User: The target is a DUF6054 family protein from Gemmiger, possibly one domain of it: MSSTVIRMRSESRTDLKYVSQAIISSSDMAGSELVLEQLSDANDATILLLVFEKFYLRNSSMTACTIQIVDDGQKQAAVIVGTGGGYGIFNISWGTNSNFACKAANSLASLGFREI

The starting design is a 73-residue minibinder: MTSLKVKPLSKESIYRVMGALIVAFFEFVGFAREQFAPDDPSDEDEEKVQRIIEQLRQQLVQLLEPLIEQLLQ

The predicted pose of the binder on its target:
């Protein structure tokens, strides 16, 4: 299955509970559905994981977008993965993986994350 | 401490979500040193990176269990 990956970083260290709510309510994520939310706090890192699904009419299929953010006590690093949407006669993704990943990246950019 | 919210999913969504989680994990493993270690890292810096990777792996395992349970029901 094809995927798109975007990497971002922030040194603001905004509370990940707040980051989660901001992403979930962001207009960039409009039309998507939150499937999974996990916040894990341990000695070496706090980790936020969000998974969204969005139906794309362009290819009549569901695309998933995973946002995983790790706060190591000094900075936050994020990995965004757009997965799915490779349905069709020639198994062409139609760009929905990249589109969904870019939307997620825009929501994080509003919180001070920068692509790296 | 972990909080987890998972909606009931179709089998197709379960496979899609599991795939996305696995890709995200390996992407972080591939870049963890660059993100979480300083230039010229000490042995202690390397061990911290390995502990973060282990934390990510444990999180992945914890997420896969309820997804697999839904798939088998």
């Amino acid at each position: 299955m094809s995927s798109t990956v975007i990497r971002m970083r922030s040194e603001s260290r905004t509370d990940l509970k707040y980051v989660s709510q901001a992403i979930i309510s962001s207009s960039d994520m409009a039309g998507s559905e939150l499937v999974l939310e996990q916040l894990s706090d341990a000695n070496d890192a706090t980790i936020l994981l969000l998974v969204f699904e969005k139906f794309y009419l362009r290819n009549s299929s569901m695309t998933a977008c995973t946002i995983q953010i790790v706060d190591d006590g000094q900075k936050q690093a994020a990995v965004i993965v757009g997965t799915g949407g490779g349905y069709g006669i020639f198994n062409i993704s139609w760009g929905t993986n990249s589109n969904f990943a870019c939307k997620a990246a825009n929501s994080l950019a509003s919180l001070g994350f920068r692509e790296i | 401490m972990t909080s987890l919210k998972v909606k009931p999913l179709s089998k197709e969504s379960i496979y899609r979500v599991m795939g996305a989680l696995i890709v995200a994990f390996f992407e972080f493993v591939g870049f963890a040193r660059e993100q979480f270690a300083p230039d010229d890292p000490s042995d202690e810096d390397e061990e911290k990176v390995q502990r973060i990777i282990e934390q990510l792996r444990q999180q992945l395992v914890q997420l896969l269990e309820p997804l697999i349970e839904q798939l088998l029901q």

How does it sit on the target?

Model: All structures and binding effects here are computed, not measured. The binder's opening strand pairs with the target strand running from Val35 to Asp41. Two binder helices lie across the target's sheet, covering hydrophobic residues such as Ile47, Leu49, Val70 and Val79, with salt bridges around the edges. Each step is compared with the template, the best design so far.

User: What does glutamine in place of Glu27 do?

Model: Glu27, in the first helix, rests on target Val5 and forms a salt bridge with target Arg7. The mutation is predicted to be harmless, with no gain, so the template stays. Glutamine still touches Val5 and hydrogen-bonds to Arg7, which may replace the charge pair.

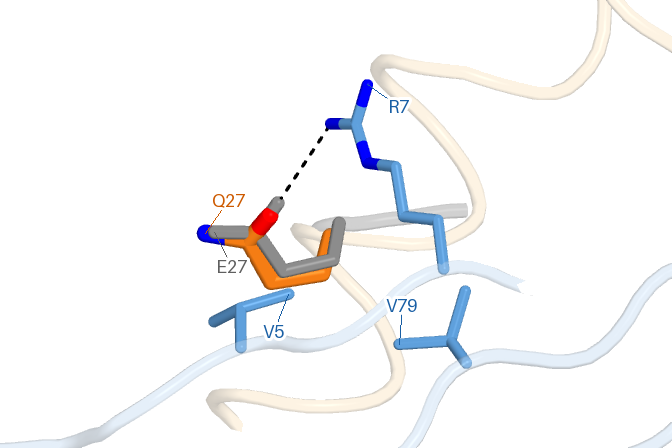
Glutamine (orange) in place of Glu27 (gray), with target Val5, Arg7 and Val79 (blue). In every panel, a dashed line is a polar contact in that particular model; the description keeps to bonds found in a majority of the models.

User: And asparagine in place of Leu4?

Model: This strand leucine lies against target Leu36 and Gln38. The predicted effect is neutral, and Leu4 remains. Asparagine only grazes target Glu37 and Gln38, suggesting that the strand relies more on backbone pairing than on this side chain.

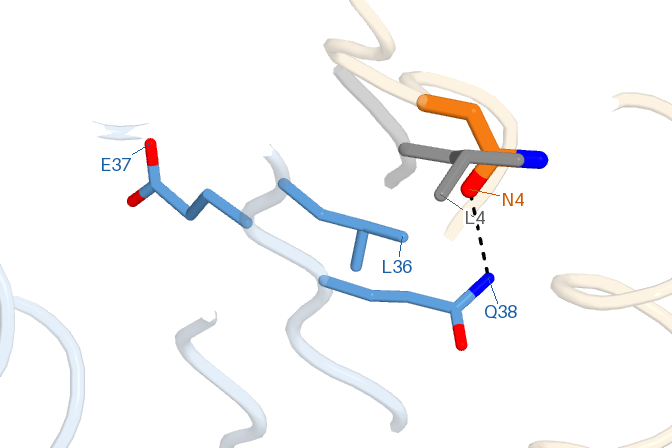
Asparagine in place of Leu4, with target Leu36, Glu37 and Gln38.

User: What about asparagine in place of Met1?

Model: Met1 starts the strand, pairing through its backbone with target Asp41. This mutation is predicted to be helpful and enters the template. Asn1 keeps that bond, while binder Lys48 gains a salt bridge with target Asp72. The local contacts don't explain the improvement.

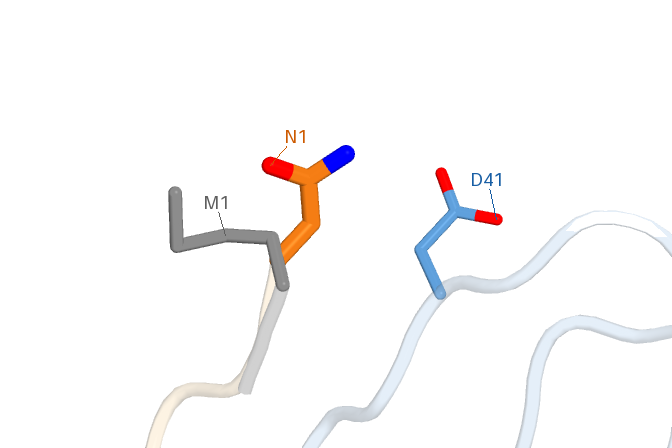
Asparagine in place of Met1, with target Asp41.

User: Leucine in place of Lys7?

Model: Lys7, in the loop after the strand, makes a backbone hydrogen bond with target Val35. Leucine is predicted to be harmless and is not kept. It preserves the bond and contacts target Glu33 and Val35, but that packing apparently adds little.

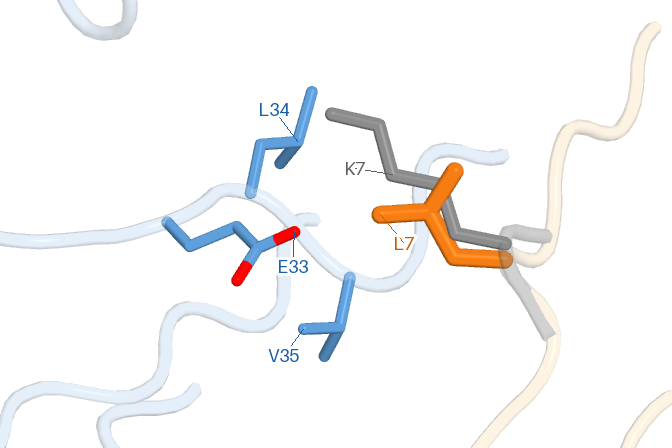
Leucine in place of Lys7, with target Glu33, Leu34 and Val35.

User: How does methionine in place of Phe28 fare?

Model: From the first helix, Phe28 contacts target Gln68, Val70, Ala77, Ala78 and Val79. The step is predicted to be very helpful, giving a new template. Methionine keeps all these contacts except Ala77. Binder Ala24 now reaches target Thr66, and binder Phe31 reaches target Met8 and Ala78. A flexible chain probably lets the helix settle better than the rigid ring does.

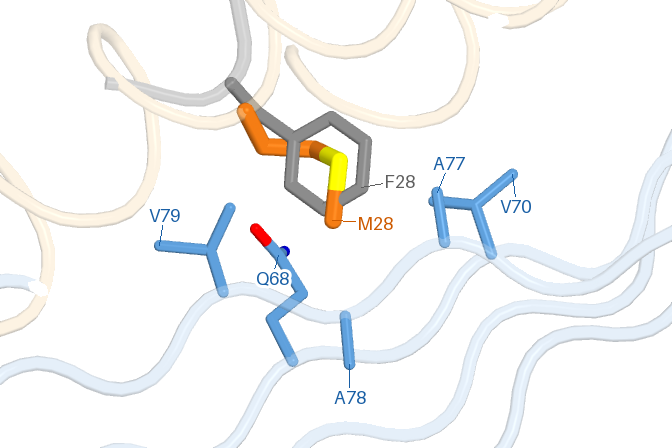
Methionine in place of Phe28, with target Gln68, Val70, Ala77, Ala78 and Val79.

User: Serine in place of Leu4?

Model: In this template, Leu4 touches target Gln38. The swap is predicted to be neutral, so leucine stays. Serine also touches Gln38, though binder Gln62 loses its hydrogen bond there. Again, bulk at position 4 seems dispensable.

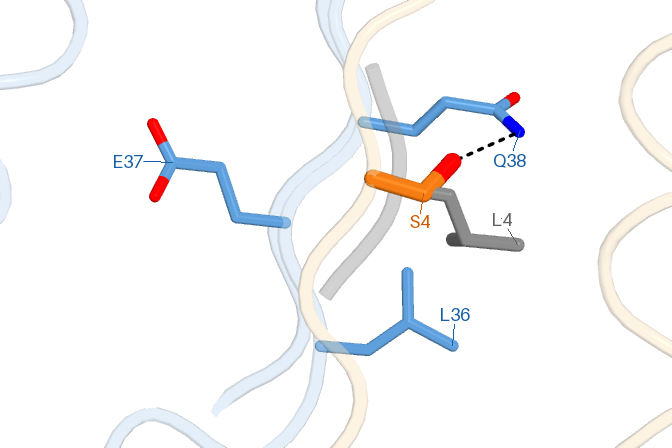
Serine in place of Leu4, with target Leu36, Glu37 and Gln38.

User: And proline in place of Glu12?

Model: Glu12, early in the first helix, has no lasting target contact. Proline is predicted to be harmless, leaving the template unchanged. It makes no steady contact either, and is probably tolerated because a helix's first turn needs no backbone NH for helical bonding.

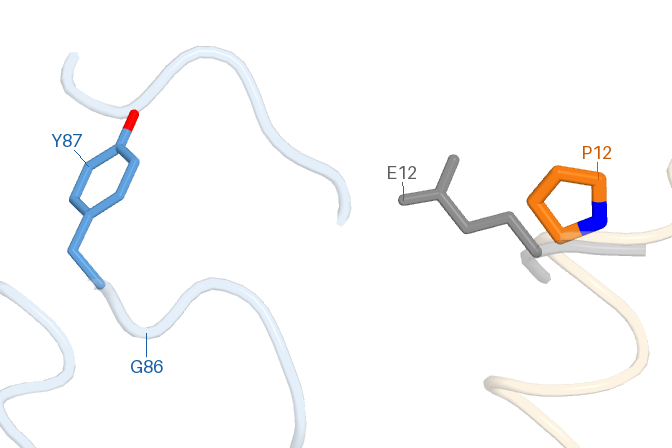
Proline in place of Glu12, with target Gly86 and Tyr87.

User: Aspartate in place of that same Glu12?

Model: Shortening this unengaged side chain is predicted to be neutral, and glutamate stays. Aspartate finds no steady partner, so the position likely contributes little.

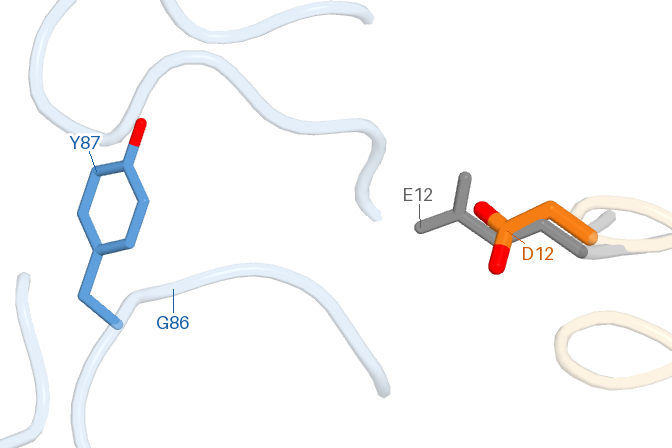
Aspartate in place of Glu12, with target Gly86 and Tyr87.

User: What about proline in place of Leu56?

Model: Leu56, midway along the second helix, leans on target Ile47. This mutation is predicted to be very harmful and is dropped. Proline still touches Ile47, but hydrogen bonds from binder Lys48 and Gln55 to target Asp72 and Ser40, respectively, disappear. A mid-helix proline probably distorts the backbone that positions them.

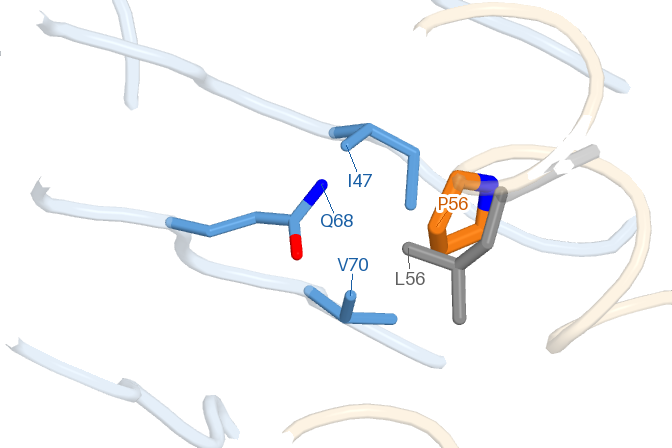
Proline in place of Leu56, with target Ile47, Gln68 and Val70.

User: Asparagine in place of Ser13?

Model: Ser13, in the first helix, hydrogen-bonds to target Glu53. Asparagine is predicted to be harmful, so serine stays. It keeps the bond and presses against Glu53, but binder Arg16 loses its salt bridge to that glutamate. The larger side chain may crowd out the arginine.

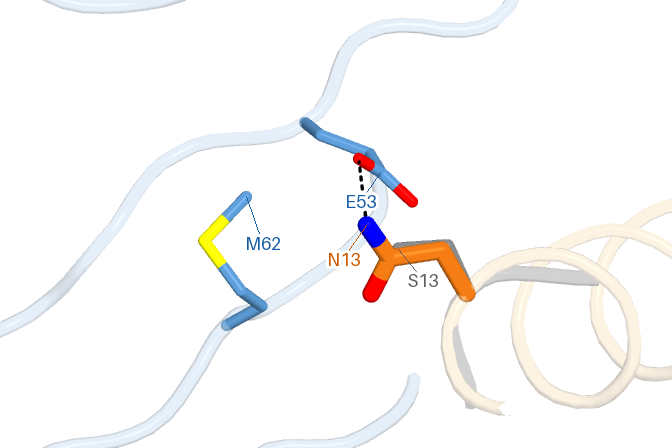
Asparagine in place of Ser13, with target Glu53 and Met62.

User: What does tyrosine in place of Ala20 do?

Model: Ala20, in the same helix, touches target Thr83. The predicted result is neutral, and alanine remains. Tyrosine adds contacts with target Val51, Glu53 and Ala64, including a hydrogen bond to Glu53. However, binder Ser13 loses its bond to Glu53, and binder Arg16 leaves target Met62. Gains and losses plausibly cancel.

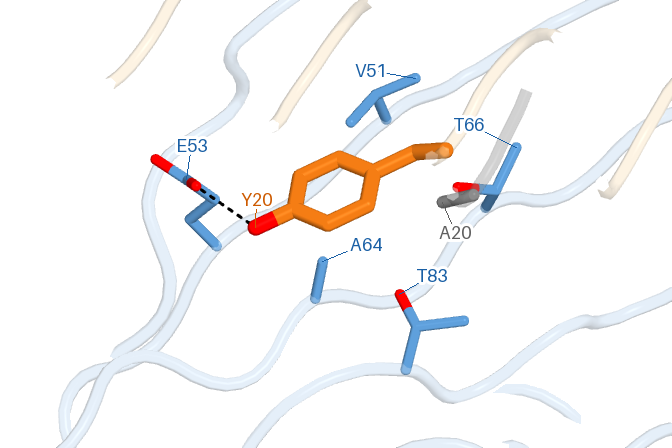
Tyrosine in place of Ala20, with target Val51, Glu53, Ala64, Thr66 and Thr83.

User: Lysine in place of Arg51?

Model: Arg51, in the second helix, forms a salt bridge with target Asp44. The exchange is predicted to be harmless but isn't carried forward. Lysine touches Asp44 without the bridge, suggesting that this charge pair matters little.

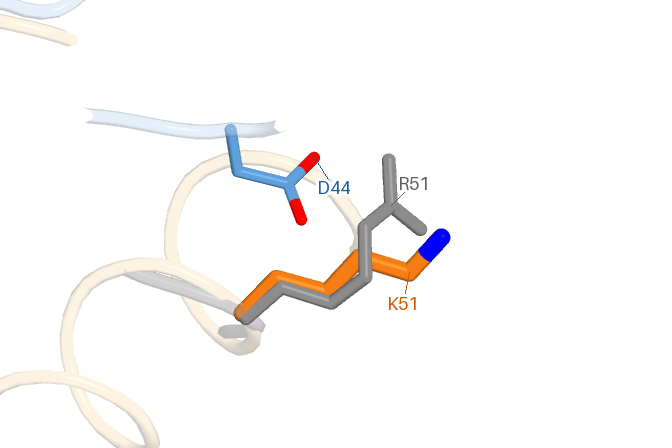
Lysine in place of Arg51, with target Asp44.

User: And glutamate in place of Gln62?

Model: Gln62, further along that helix, hydrogen-bonds to target Gln38. This step is predicted to be neutral, and the template holds. Glutamate has a similar shape and keeps the bond, so probably little changes.

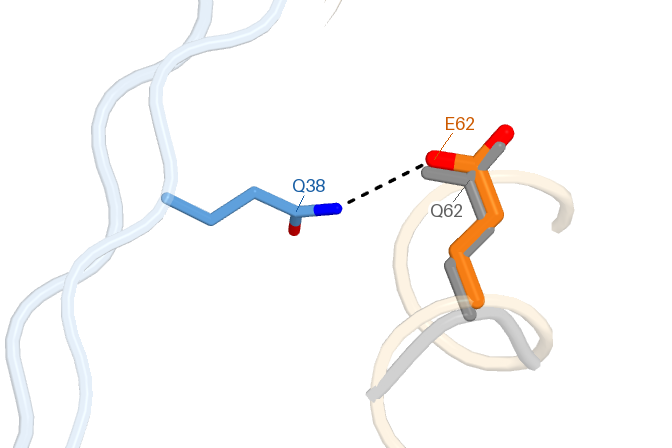
Glutamate in place of Gln62, with target Gln38.

User: Alanine in place of Leu63?

Model: Leu63, in the second helix, sits against target Leu36, Gln38 and Leu49. Alanine is predicted to be helpful and joins the template. It hardly reaches those residues, while binder Gln59 trades its hydrogen bond to target Gln38 for one to the backbone of target Ile47. Binder Lys7 also gains contact with target Leu34. Removing bulk may let the neighbours seat better.

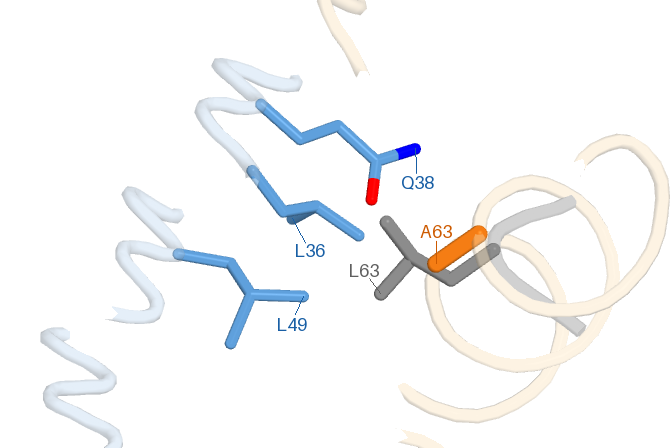
Alanine in place of Leu63, with target Leu36, Gln38 and Leu49.

User: How about phenylalanine in place of Gln62?

Model: Gln62 still hydrogen-bonds to target Gln38. The mutation is predicted to be harmless and is not adopted. The ring merely brushes Gln38, so that bond appears optional.

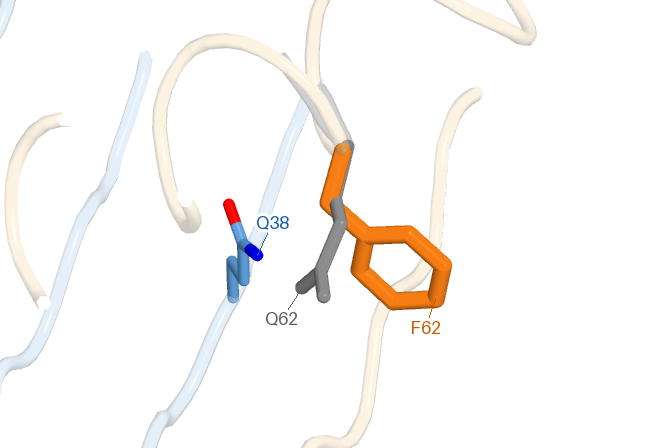
Phenylalanine in place of Gln62, with target Gln38.

User: Leucine in place of Ala37?

Model: Ala37, in the loop between the helices, has no stable target contact. Leucine is predicted to be neutral, so alanine stays. It too seems out of reach, and binder Lys48 loses its salt bridge with target Asp72 at no evident cost.

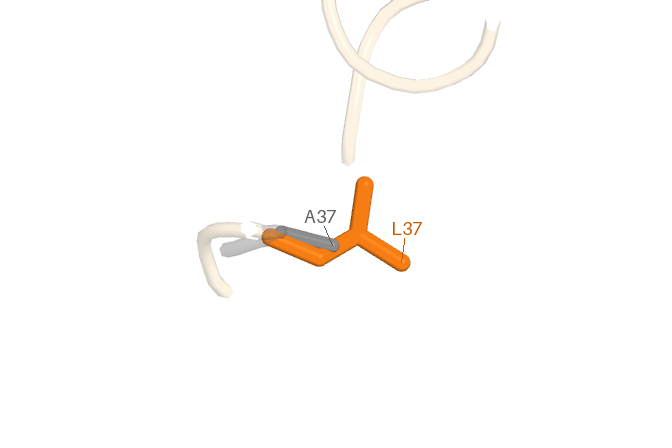
Leucine in place of binder Ala37.

User: Which design comes out best?

Model: The one carrying Asn1, Met28 and Ala63 is predicted to be far better than the start, with a confidently modelled interface. Its sequence is: NTSLKVKPLSKESIYRVMGALIVAFFEMVGFAREQFAPDDPSDEDEEKVQRIIEQLRQQLVQALEPLIEQLLQ

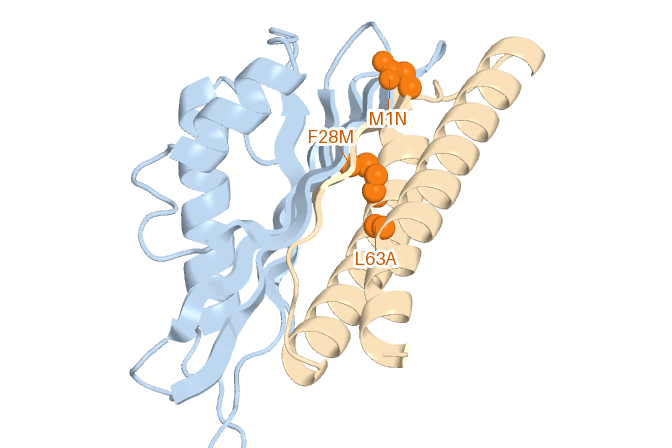
The final complex, with the target pale blue, the binder pale orange and side chains that differ from the start as orange spheres.

User: What does this target want from a binder?

Model: The predictions favor backbone pairing from binder positions 1, 3, 5 and 7 to the target strand. Side chains at 4 and 7 tolerate change, and asparagine is preferred over methionine at 1.

Over the sheet, they favor hydrophobic side chains of fitting size: flexible methionine at binder position 28, by target Val70 and Val79, and small alanine at 63. Binder Phe31, Phe36 and Leu56 supply further packing, and Gln55 and Gln59 supply hydrogen bonds, though of these only Leu56 is varied. Near target Glu53, they favor a small serine at 13 that leaves binder Arg16 its salt bridge.

They argue against proline at 56, asparagine at 13, and the bulk of phenylalanine at 28 or leucine at 63. Extra contacts alone, as with tyrosine at 20, bring no predicted gain when existing ones are displaced.